# Nanobody mutations against the protein component of ribonuclease P

A surface built mostly of loops, with acidic and basic side chains scattered among aliphatic ones, poses a mixed chemical problem. A binder must cover nonpolar patches while finding partners for the charges and backbone groups it takes out of water. The site considered here is such a surface, on the protein component of ribonuclease P from Clostridiaceae, and the binder is a nanobody (VHH).

Target sequence: MKETLRLRDKKVFGRIYKKGSSLANKYLVLFFMKNDLDVNRVGFIASKKVGKSTVRNRARRLMKESFRKFEIQLEKGYDIVIIARKNIVDVSGNDVDKAMKHALKKSKLLK

Starting nanobody: DVQLQASGGGSVQAGGSLRLSCVASQNISPDSAMGWYRQVPGSQRERVALIANGQTNYAGSVEGRFTISRDNAKNSIYLQMNNLKPEDSAVYYCRAYYSGSYWGQGTQVTVSS

In silico complex, binder last:
């Protein structure tokens, strides 16, 4: 992701959860908040509710790969946290792409 | 509060090089964004380069000519500016962004043709 920085700081996640907007669908929850950086930052989260560590790593990978497909189309200047829901582990990358597009479009983050 | 001290500005002919330095008064997590902005009189500050988690981001006008780097042991970031052009003339500010935004004092860069 050359146009987007990675978020890994849990304190920043907490602020986005408290002050940002959110949108959920069948497979993921999207939290987002305007930042002051004029570039996007994105974090990918899979909690223990999703499964064991190997399952969680796969869920994060699915979301990361899907997000990359839309990156060039994104509005800039947002901190974004994308959280896997339990059902994500049972579906194809195509289903994740549909869910990702839905969340980004409904959040008005797609151009 | 974090204090940022920028240095390394000066005058140079077009095609020349300068290296800016910015020292933070305390350690800033590598996960936090740091970078350089610039401002010409009458304009808003514009992003030049950002670095976070080893990832970099450049404004299109400087890509390929400028390189941002970070030395966590010295609490510092740097901007290597090569092939400078008159339109790069500006006051350059370093910035740290983590729980809020912190700005250094500006350092003037002047590029003559």
């Amino acid at each position: 992701m050359k146009e987007t920085l990675r978020l890994r700081d849990k304190k920043v996640f907490g602020r986005i959860y408290k002050k940002g907007s959110s949108l959920a669908n069948k497979y993921l929850v999207l939290f987002f908040m305007k930042n002051d950086l004029d570039v996007n930052r994105v974090g990918f989260i899979a909690s223990k509710k999703v499964g064991k560590s190997t399952v969680r790593n796969r869920a994060r990978r699915l979301m990361k790969e899907s997000f990359r497909k839309f990156e060039i189309q994104l509005e800039k200047g947002y901190d974004i946290v994308i959280i896997a829901r339990k059902n994500i582990v049972d579906v194809s990358g195509n289903d994740v792409d549909k869910a990702m597009k839905h969340a980004l479009k409904k959040s008005k983050l797609l151009k | 509060d974090v204090q940022l001290q920028a240095s390394g500005g000066g005058s140079v002919q077009a095609g020349g090089s300068l290296r800016l330095s910015c020292v933070a008064s305390q350690n800033i997590s590598p996960d936090s964004a740091m970078g350089w902005y610039r401002q010409v009189p009458g304009s808003q500050r514009e992003r030049v380069a950002l670095i976070a988690n080893g990832q970099t981001n450049y404004a299109g006008s400087v890509e390929g000519r400028f390189t941002i780097s970070r030395d966590n042991a010295k609490n510092s970031i740097y901007l290597q500016m090569n092939n400078l052009k008159p339109e790069d003339s500006a006051v350059y500010y370093c910035r740290a962004y983590y729980s809020g935004s912190y700005w250094g004092q500006g350092t003037q860069v002047t590029v003559s043709s």

All structures and mutational effects described here are computed, not measured. Numbering is sequential along each chain and follows no antibody scheme. Every mutation is in the binder, and each mutant is compared with the baseline, the best design up to that point.

In the starting model, the binder's CDR1 touches target Asp9 and Leu37, and its CDR2 lies along target Leu5, Arg6, Leu37 and Val39. CDR3 meets target Asp36, Leu37 and Arg41, while framework Arg47 forms a salt bridge with target Asp38.

## 1. Ile28→Phe

Ile28→Phe, in CDR1, is computed to be favorable and becomes the baseline. Neither side chain makes lasting contact with the target. Elsewhere, binder Asp31 and Asn57 gain hydrogen bonds to the backbone of target Asp9 and Glu3, respectively, and binder Ala52 settles against target Leu5. The ring may act indirectly, by adjusting the shape of CDR1.

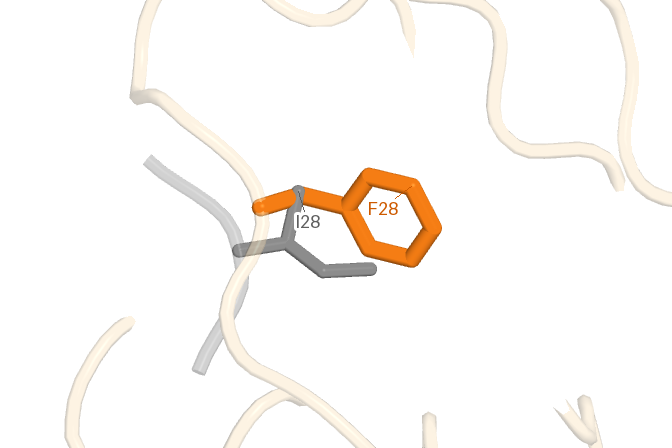
Ile28→Phe, with the old side chain in gray and the new in orange; target residues, blue in the close-ups, are too distant to appear here. Only one of the repeated predictions is pictured each time, with dashes for its possible hydrogen bonds; the text counts only contacts that most of the models share.

## 2. Asn53→Gly

The CDR2 mutant Asn53→Gly scores below the baseline and is dropped. Asn53 hydrogen-bonds to the backbone of target Arg6, whereas glycine bonds through its own backbone to target Arg8. Binder Asp31 and Tyr98 also lose hydrogen bonds to target Asp9, and binder Asn57 loses its bond to target Glu3. Such scattered losses suggest that glycine's flexibility unsettles the fit.

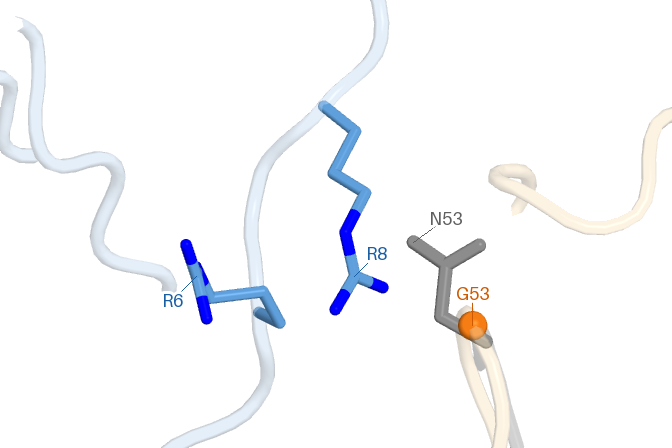
Asn53→Gly with target Arg6 and Arg8.

## 3. Asp31→Ser

Asp31→Ser, in CDR1, is computed to be unfavorable, so the baseline stands. The aspartate lies against target Leu7, Arg8 and Asp9 and hydrogen-bonds to the backbone of the last two. Serine only grazes Arg8 and Asp9, and the bond from binder Asn57 to target Glu3 disappears. In this background, the smaller side chain appears to fall short of the target loop.

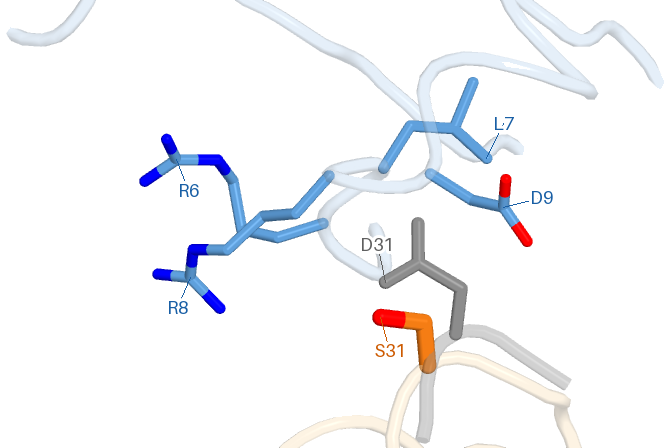
Asp31→Ser with target Arg6, Leu7, Arg8 and Asp9.

## 4. Asn57→Asp

With Asn57→Asp in CDR2, the design scores far below the baseline and is discarded. Asn57 hydrogen-bonds to the backbone of target Glu3 and rests against target Val39. The mutant has no reliable placement on the target, so its contacts cannot be read. Aspartate keeps the shape of asparagine but lacks its donor group, and it may be poorly accommodated beside an acidic residue and a nonpolar one.

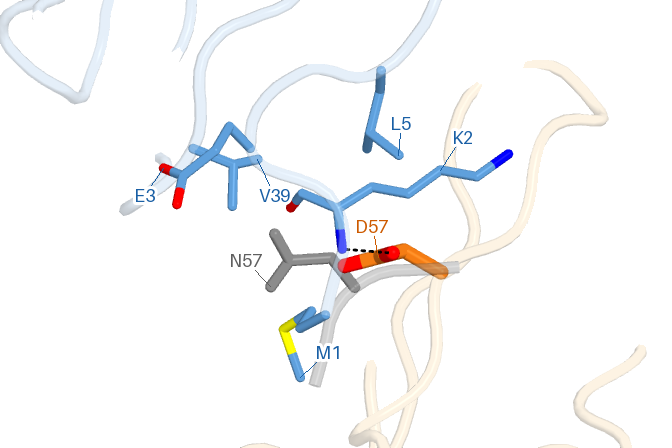
Asn57→Asp with target Met1, Lys2, Glu3, Leu5 and Val39.

## 5. Tyr97→Phe

The computed effect of Tyr97→Phe, in CDR3, is strongly unfavorable, and tyrosine is retained. It contacts target Asn35, Asp36, Leu37 and Arg41 and hydrogen-bonds to the backbone of Asp36. With phenylalanine, the binding geometry becomes uncertain. Only the hydroxyl has been removed, which suggests that this partly polar niche suits a ring with a polar tip.

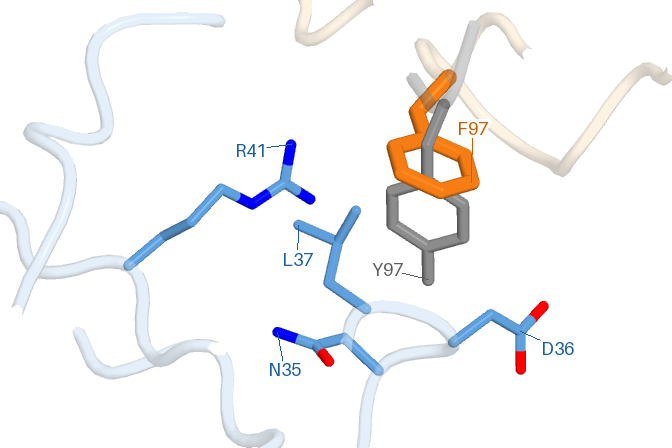
Tyr97→Phe with target Asn35, Asp36, Leu37 and Arg41.

## 6. Ala52→Met

Ala52→Met, in CDR2, scores above the baseline and is carried forward. Alanine touches only target Leu5, while methionine also reaches target Leu7 and Arg41. Its flexible, nonpolar chain plausibly fills space between the leucines and the arginine's hydrocarbon stem.

Binder Asn57 now hydrogen-bonds to the backbone of target Lys2. Binder Asp31 loses its contact with target Arg8 and its bond to the Asp9 backbone, and binder Asn53 loses its bond to target Arg6. The added packing appears to outweigh these losses.

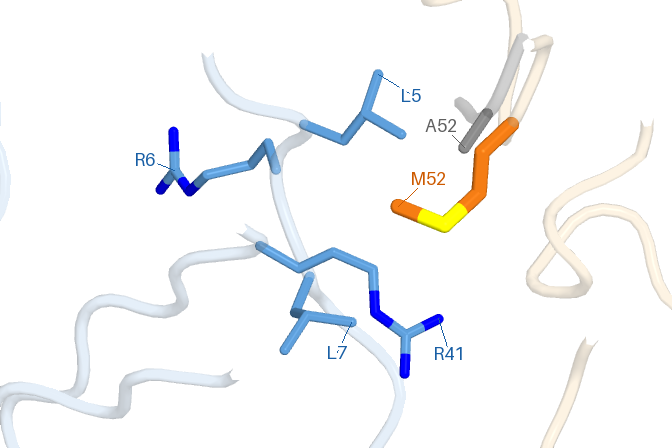
Ala52→Met with target Leu5, Arg6, Leu7 and Arg41.

## 7. Asn57→Asp with Met52 present

On the new baseline, Asn57→Asp is computed to be strongly unfavorable and is again rejected. Both side chains hydrogen-bond to the backbone of target Lys2, and the only contact lost is between binder Arg47 and target Val39. That hardly explains so large a drop. The negative charge, near target Glu3, is a possible cause in both backgrounds.

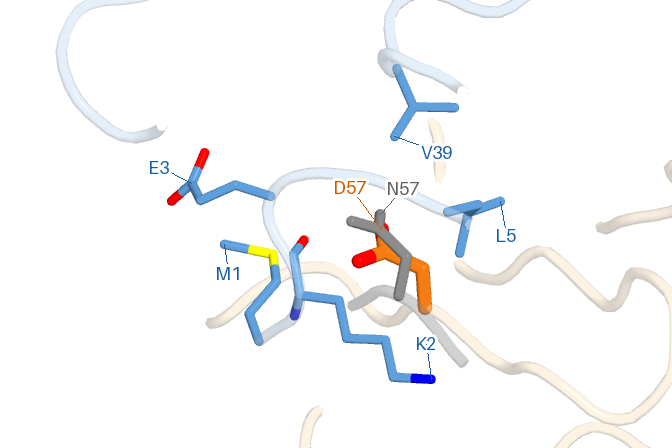
Asn57→Asp in the Met52 background, with target Met1, Lys2, Glu3, Leu5 and Val39.

## 8. Ser29→Pro and Met52→Glu

Combining Ser29→Pro in CDR1 with Met52→Glu in CDR2 gives a mutant that scores far below the baseline, and neither mutation is kept. Ser29 has no persistent target contact, whereas Met52 sits against target Leu5, Leu7 and Arg41. No dependable complex is predicted for the mutant. A carboxylate between leucines could be costly even with an arginine nearby, and proline could distort CDR1, but the two effects cannot be separated.

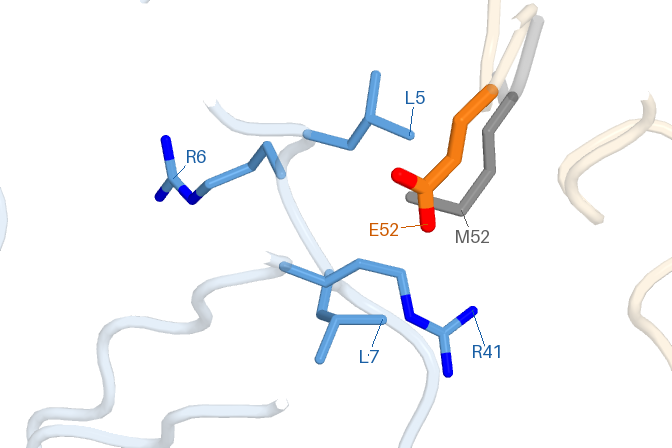
Met52→Glu with target Leu5, Arg6, Leu7 and Arg41, the mutant being superimposed on the earlier design's pose.

## 9. Asp31→His

Asp31→His, in CDR1, is computed to be roughly neutral and is not adopted. The aspartate now touches target Asp9, bringing like charges together. Histidine removes that pairing and contacts both target Arg8 and Asp9. Binder Tyr97 also gains contact with target Asn35, and binder Tyr98 with target Lys11. The contacts do not explain why these apparent gains bring no benefit.

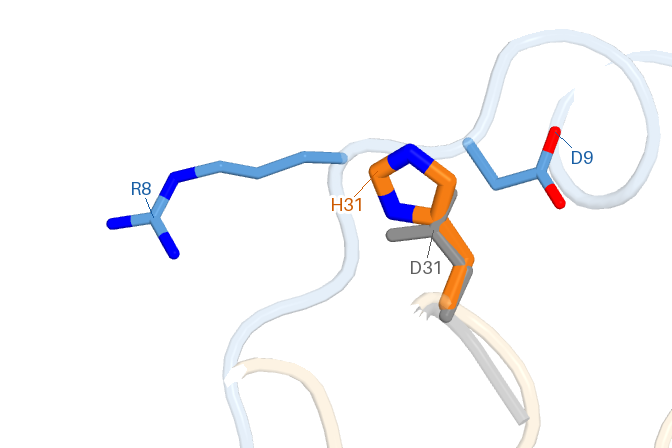
Asp31→His with target Arg8 and Asp9.

## 10. Ser99→Leu

The CDR3 mutation Ser99→Leu is computed to be favorable and joins the baseline. Serine only brushes target Arg15. Leucine lies against Val12 and Arg15 on the target helix, and its backbone hydrogen-bonds to Arg15. The likely benefit is nonpolar packing against the valine and the arginine's aliphatic portion. Binder Asn57 trades its bond to target Lys2 for contact with target Val39, and binder Arg95 gains packing against target Asp36.

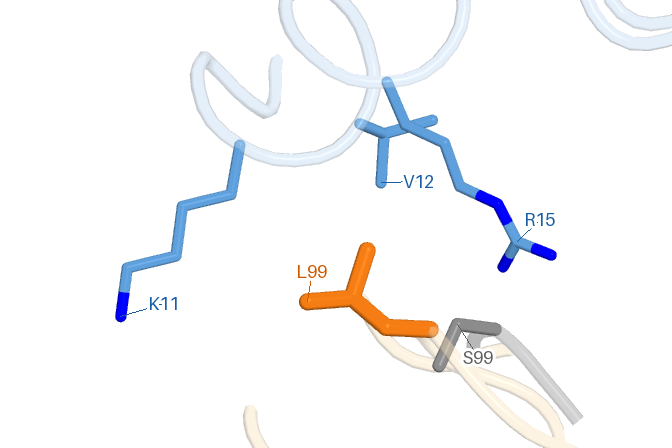
Ser99→Leu with target Lys11, Val12 and Arg15.

## 11. Arg95→Thr and Tyr97→Gly

The CDR3 double mutant Arg95→Thr, Tyr97→Gly scores far below the baseline and is set aside. Arg95 forms a salt bridge with target Asp36, both original residues hydrogen-bond to its backbone, and Tyr97 also covers target Leu37 and Arg41. Neither replacement keeps a stable hold on the target.

Binder Tyr37 gains contact and a hydrogen bond with target Leu37. However, binder Arg47 approaches the like charge of target Lys76, binder Arg47 and Asn57 leave target Val39, and binder Tyr98 loses its bond to target Asp9. Releasing the Asp36 loop probably accounts for the drop, although each mutation's share is unknown.

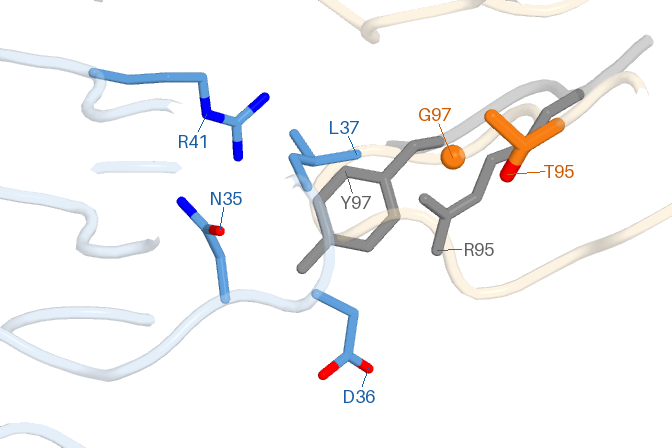
Arg95→Thr and Tyr97→Gly with target Asn35, Asp36, Leu37 and Arg41.

## 12. Thr56→Arg

Thr56→Arg, in CDR2, scores about level with the baseline, which stays unchanged. Threonine makes only glancing contact with target Leu5, and arginine finds no consistent partner. The position probably faces solvent, where a long charged side chain matters little.

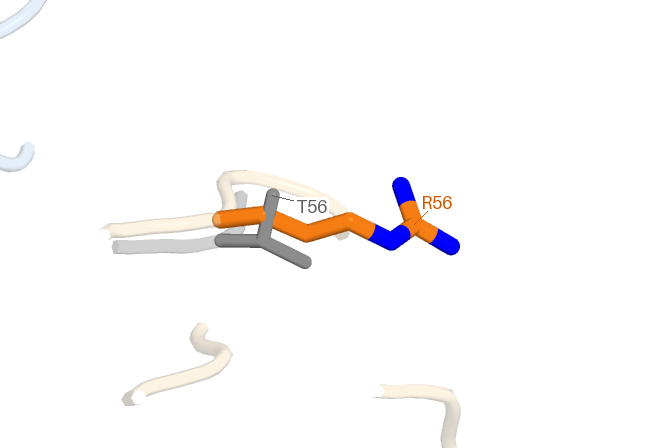
Thr56→Arg, with no target residue near enough to be drawn.

## 13. Asp31→Ser and Leu50→Val

Together, Asp31→Ser in CDR1 and Leu50→Val in CDR2 score above the baseline, and both are carried forward. Ser31 replaces the like-charge encounter with target Asp9 by a hydrogen bond. Leu50 rests against target Val39, whereas the shorter valine only skims target Leu5, Leu37 and Val39.

In the framework, binder Tyr37 gains contact with target Leu37 and a hydrogen bond to its backbone. Binder Arg47 gives up target Val39 and bonds to the backbone of target Asp38. Binder Tyr97 loses its contact and bond with target Asp36, so that particular bond appears dispensable here.

Asp31→Ser alone was unfavorable in mutant 3, when the aspartate had backbone hydrogen bonds to lose. Either the changed background or the pairing with valine may explain the difference, and neither mutation can be credited alone.

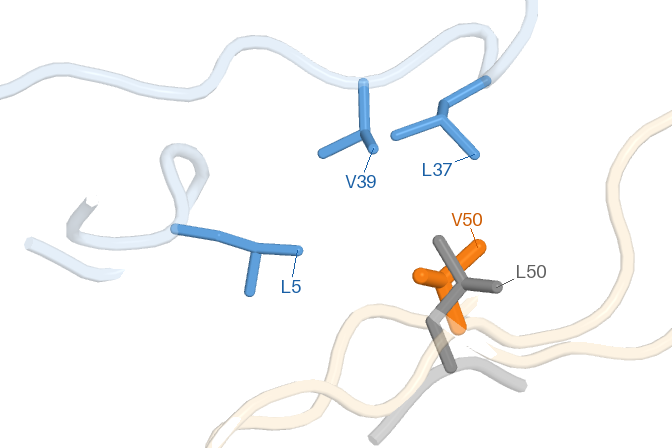
Leu50→Val with target Leu5, Leu37 and Val39.

## 14. Ala33→Tyr and Gln55→Trp

The pair Ala33→Tyr in CDR1 and Gln55→Trp in CDR2 is computed to be strongly unfavorable and is not kept. Position 33 retains its contact with target Leu37 and adds Leu5. Gln55 touches target Leu5 and Arg6 and hydrogen-bonds to the Arg6 backbone, whereas tryptophan lies against target Lys2 and Leu5 without that bond.

Binder Asn57 reaches target Met1, and binder Tyr97 regains target Asn35 and its bond to Asp36. However, binder Tyr37 leaves target Leu37, and binder Arg47 loses its bond to the backbone of target Asp38. One or both rings may be pushing the framework away from this loop.

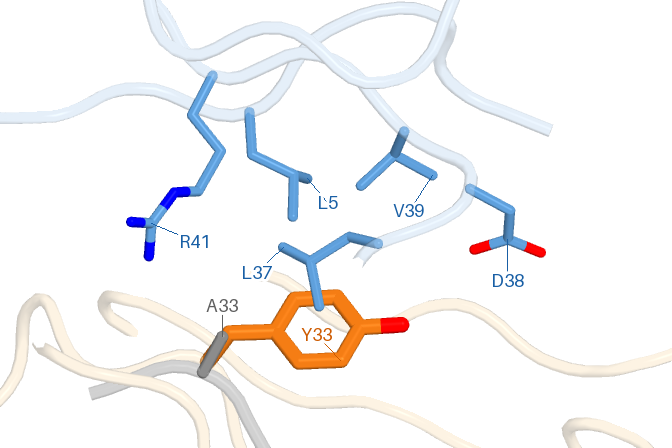
Ala33→Tyr with target Leu5, Leu37, Asp38, Val39 and Arg41.

## 15. Leu99→Glu

Leu99→Glu, in CDR3, scores below the baseline, so leucine stays. Leucine now lies against target Lys11 and Arg15. Glutamate might be expected to pair with these basic residues, yet it only grazes Arg15. Binder Tyr98 also loses its contact and hydrogen bond with target Asp9, and binder Tyr37 its packing against target Leu37. This patch seems to reward nonpolar contact more than an opposite charge.

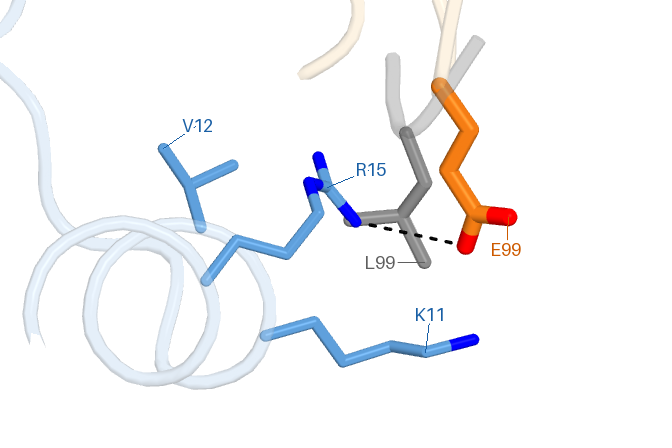
Leu99→Glu with target Lys11, Val12 and Arg15.

## 16. Tyr98→His and Leu99→Met

Making Tyr98→His and Leu99→Met together in CDR3 is computed to be unfavorable, and the baseline is retained. Tyr98 hydrogen-bonds to target Asp9 and contacts both Asp9 and Val12, while the shorter histidine scarcely reaches Asp9. Methionine keeps leucine's contact with target Arg15 but not with Lys11. Both positions cover less of the target, and either could be responsible.

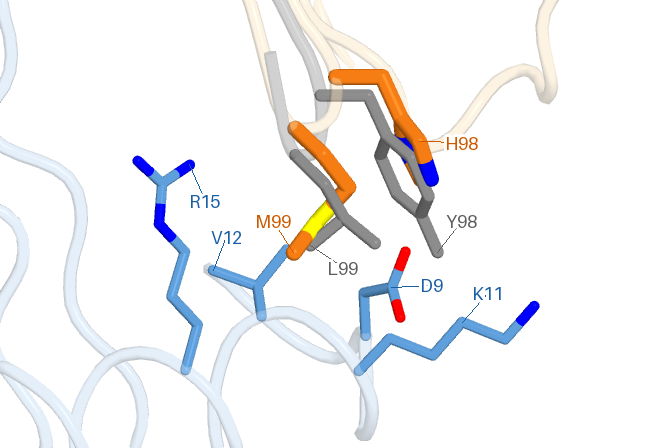
Tyr98→His and Leu99→Met with target Asp9, Lys11, Val12 and Arg15.

## The final design and what the target favors

The best design is mutant 13, which carries Ile28→Phe, Asp31→Ser, Leu50→Val, Ala52→Met and Ser99→Leu. It scores far above the starting nanobody, and its interface is predicted with confidence.

Final nanobody: DVQLQASGGGSVQAGGSLRLSCVASQNFSPSSAMGWYRQVPGSQRERVAVIMNGQTNYAGSVEGRFTISRDNAKNSIYLQMNNLKPEDSAVYYCRAYYLGSYWGQGTQVTVSS

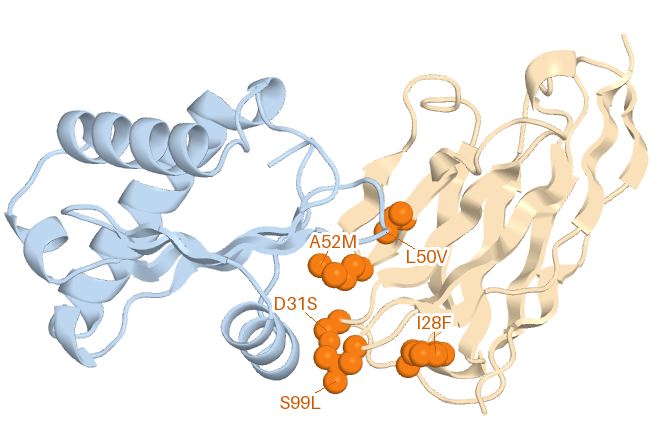
The final complex, with the target in pale blue, the binder in pale orange and the side chains that differ from the start as orange spheres.

The predictions favor nonpolar side chains at two binder positions: methionine at 52, against target Leu5, Leu7 and Arg41, and leucine at 99, against target Lys11 and Arg15. They also favor tyrosine at 97, over target Leu37 and Arg41, and neutral asparagine at 57, beside target Val39. Phenylalanine at 28 appears to help indirectly, while Ser31 and Val50 are supported only as a pair.

Polar contacts complete the modelled interface, although their individual contributions are not isolated. Binder Arg95 and Arg47 form salt bridges with target Asp36 and Asp38, respectively, and binder Ser31 and Tyr98 hydrogen-bond to target Asp9. Binder Tyr37 and Gln55 bond to the target backbone at Leu37 and Arg6.

The predictions disfavor acidic side chains at binder positions 57 and 99, despite nearby basic target residues, as well as glycine at 53 and loss of the Tyr97 hydroxyl. On the evidence of double mutants only, they also argue against glutamate at 52 with proline at 29, large rings at 33 and 55, histidine at 98 with methionine at 99, and shortening 95 and 97 together.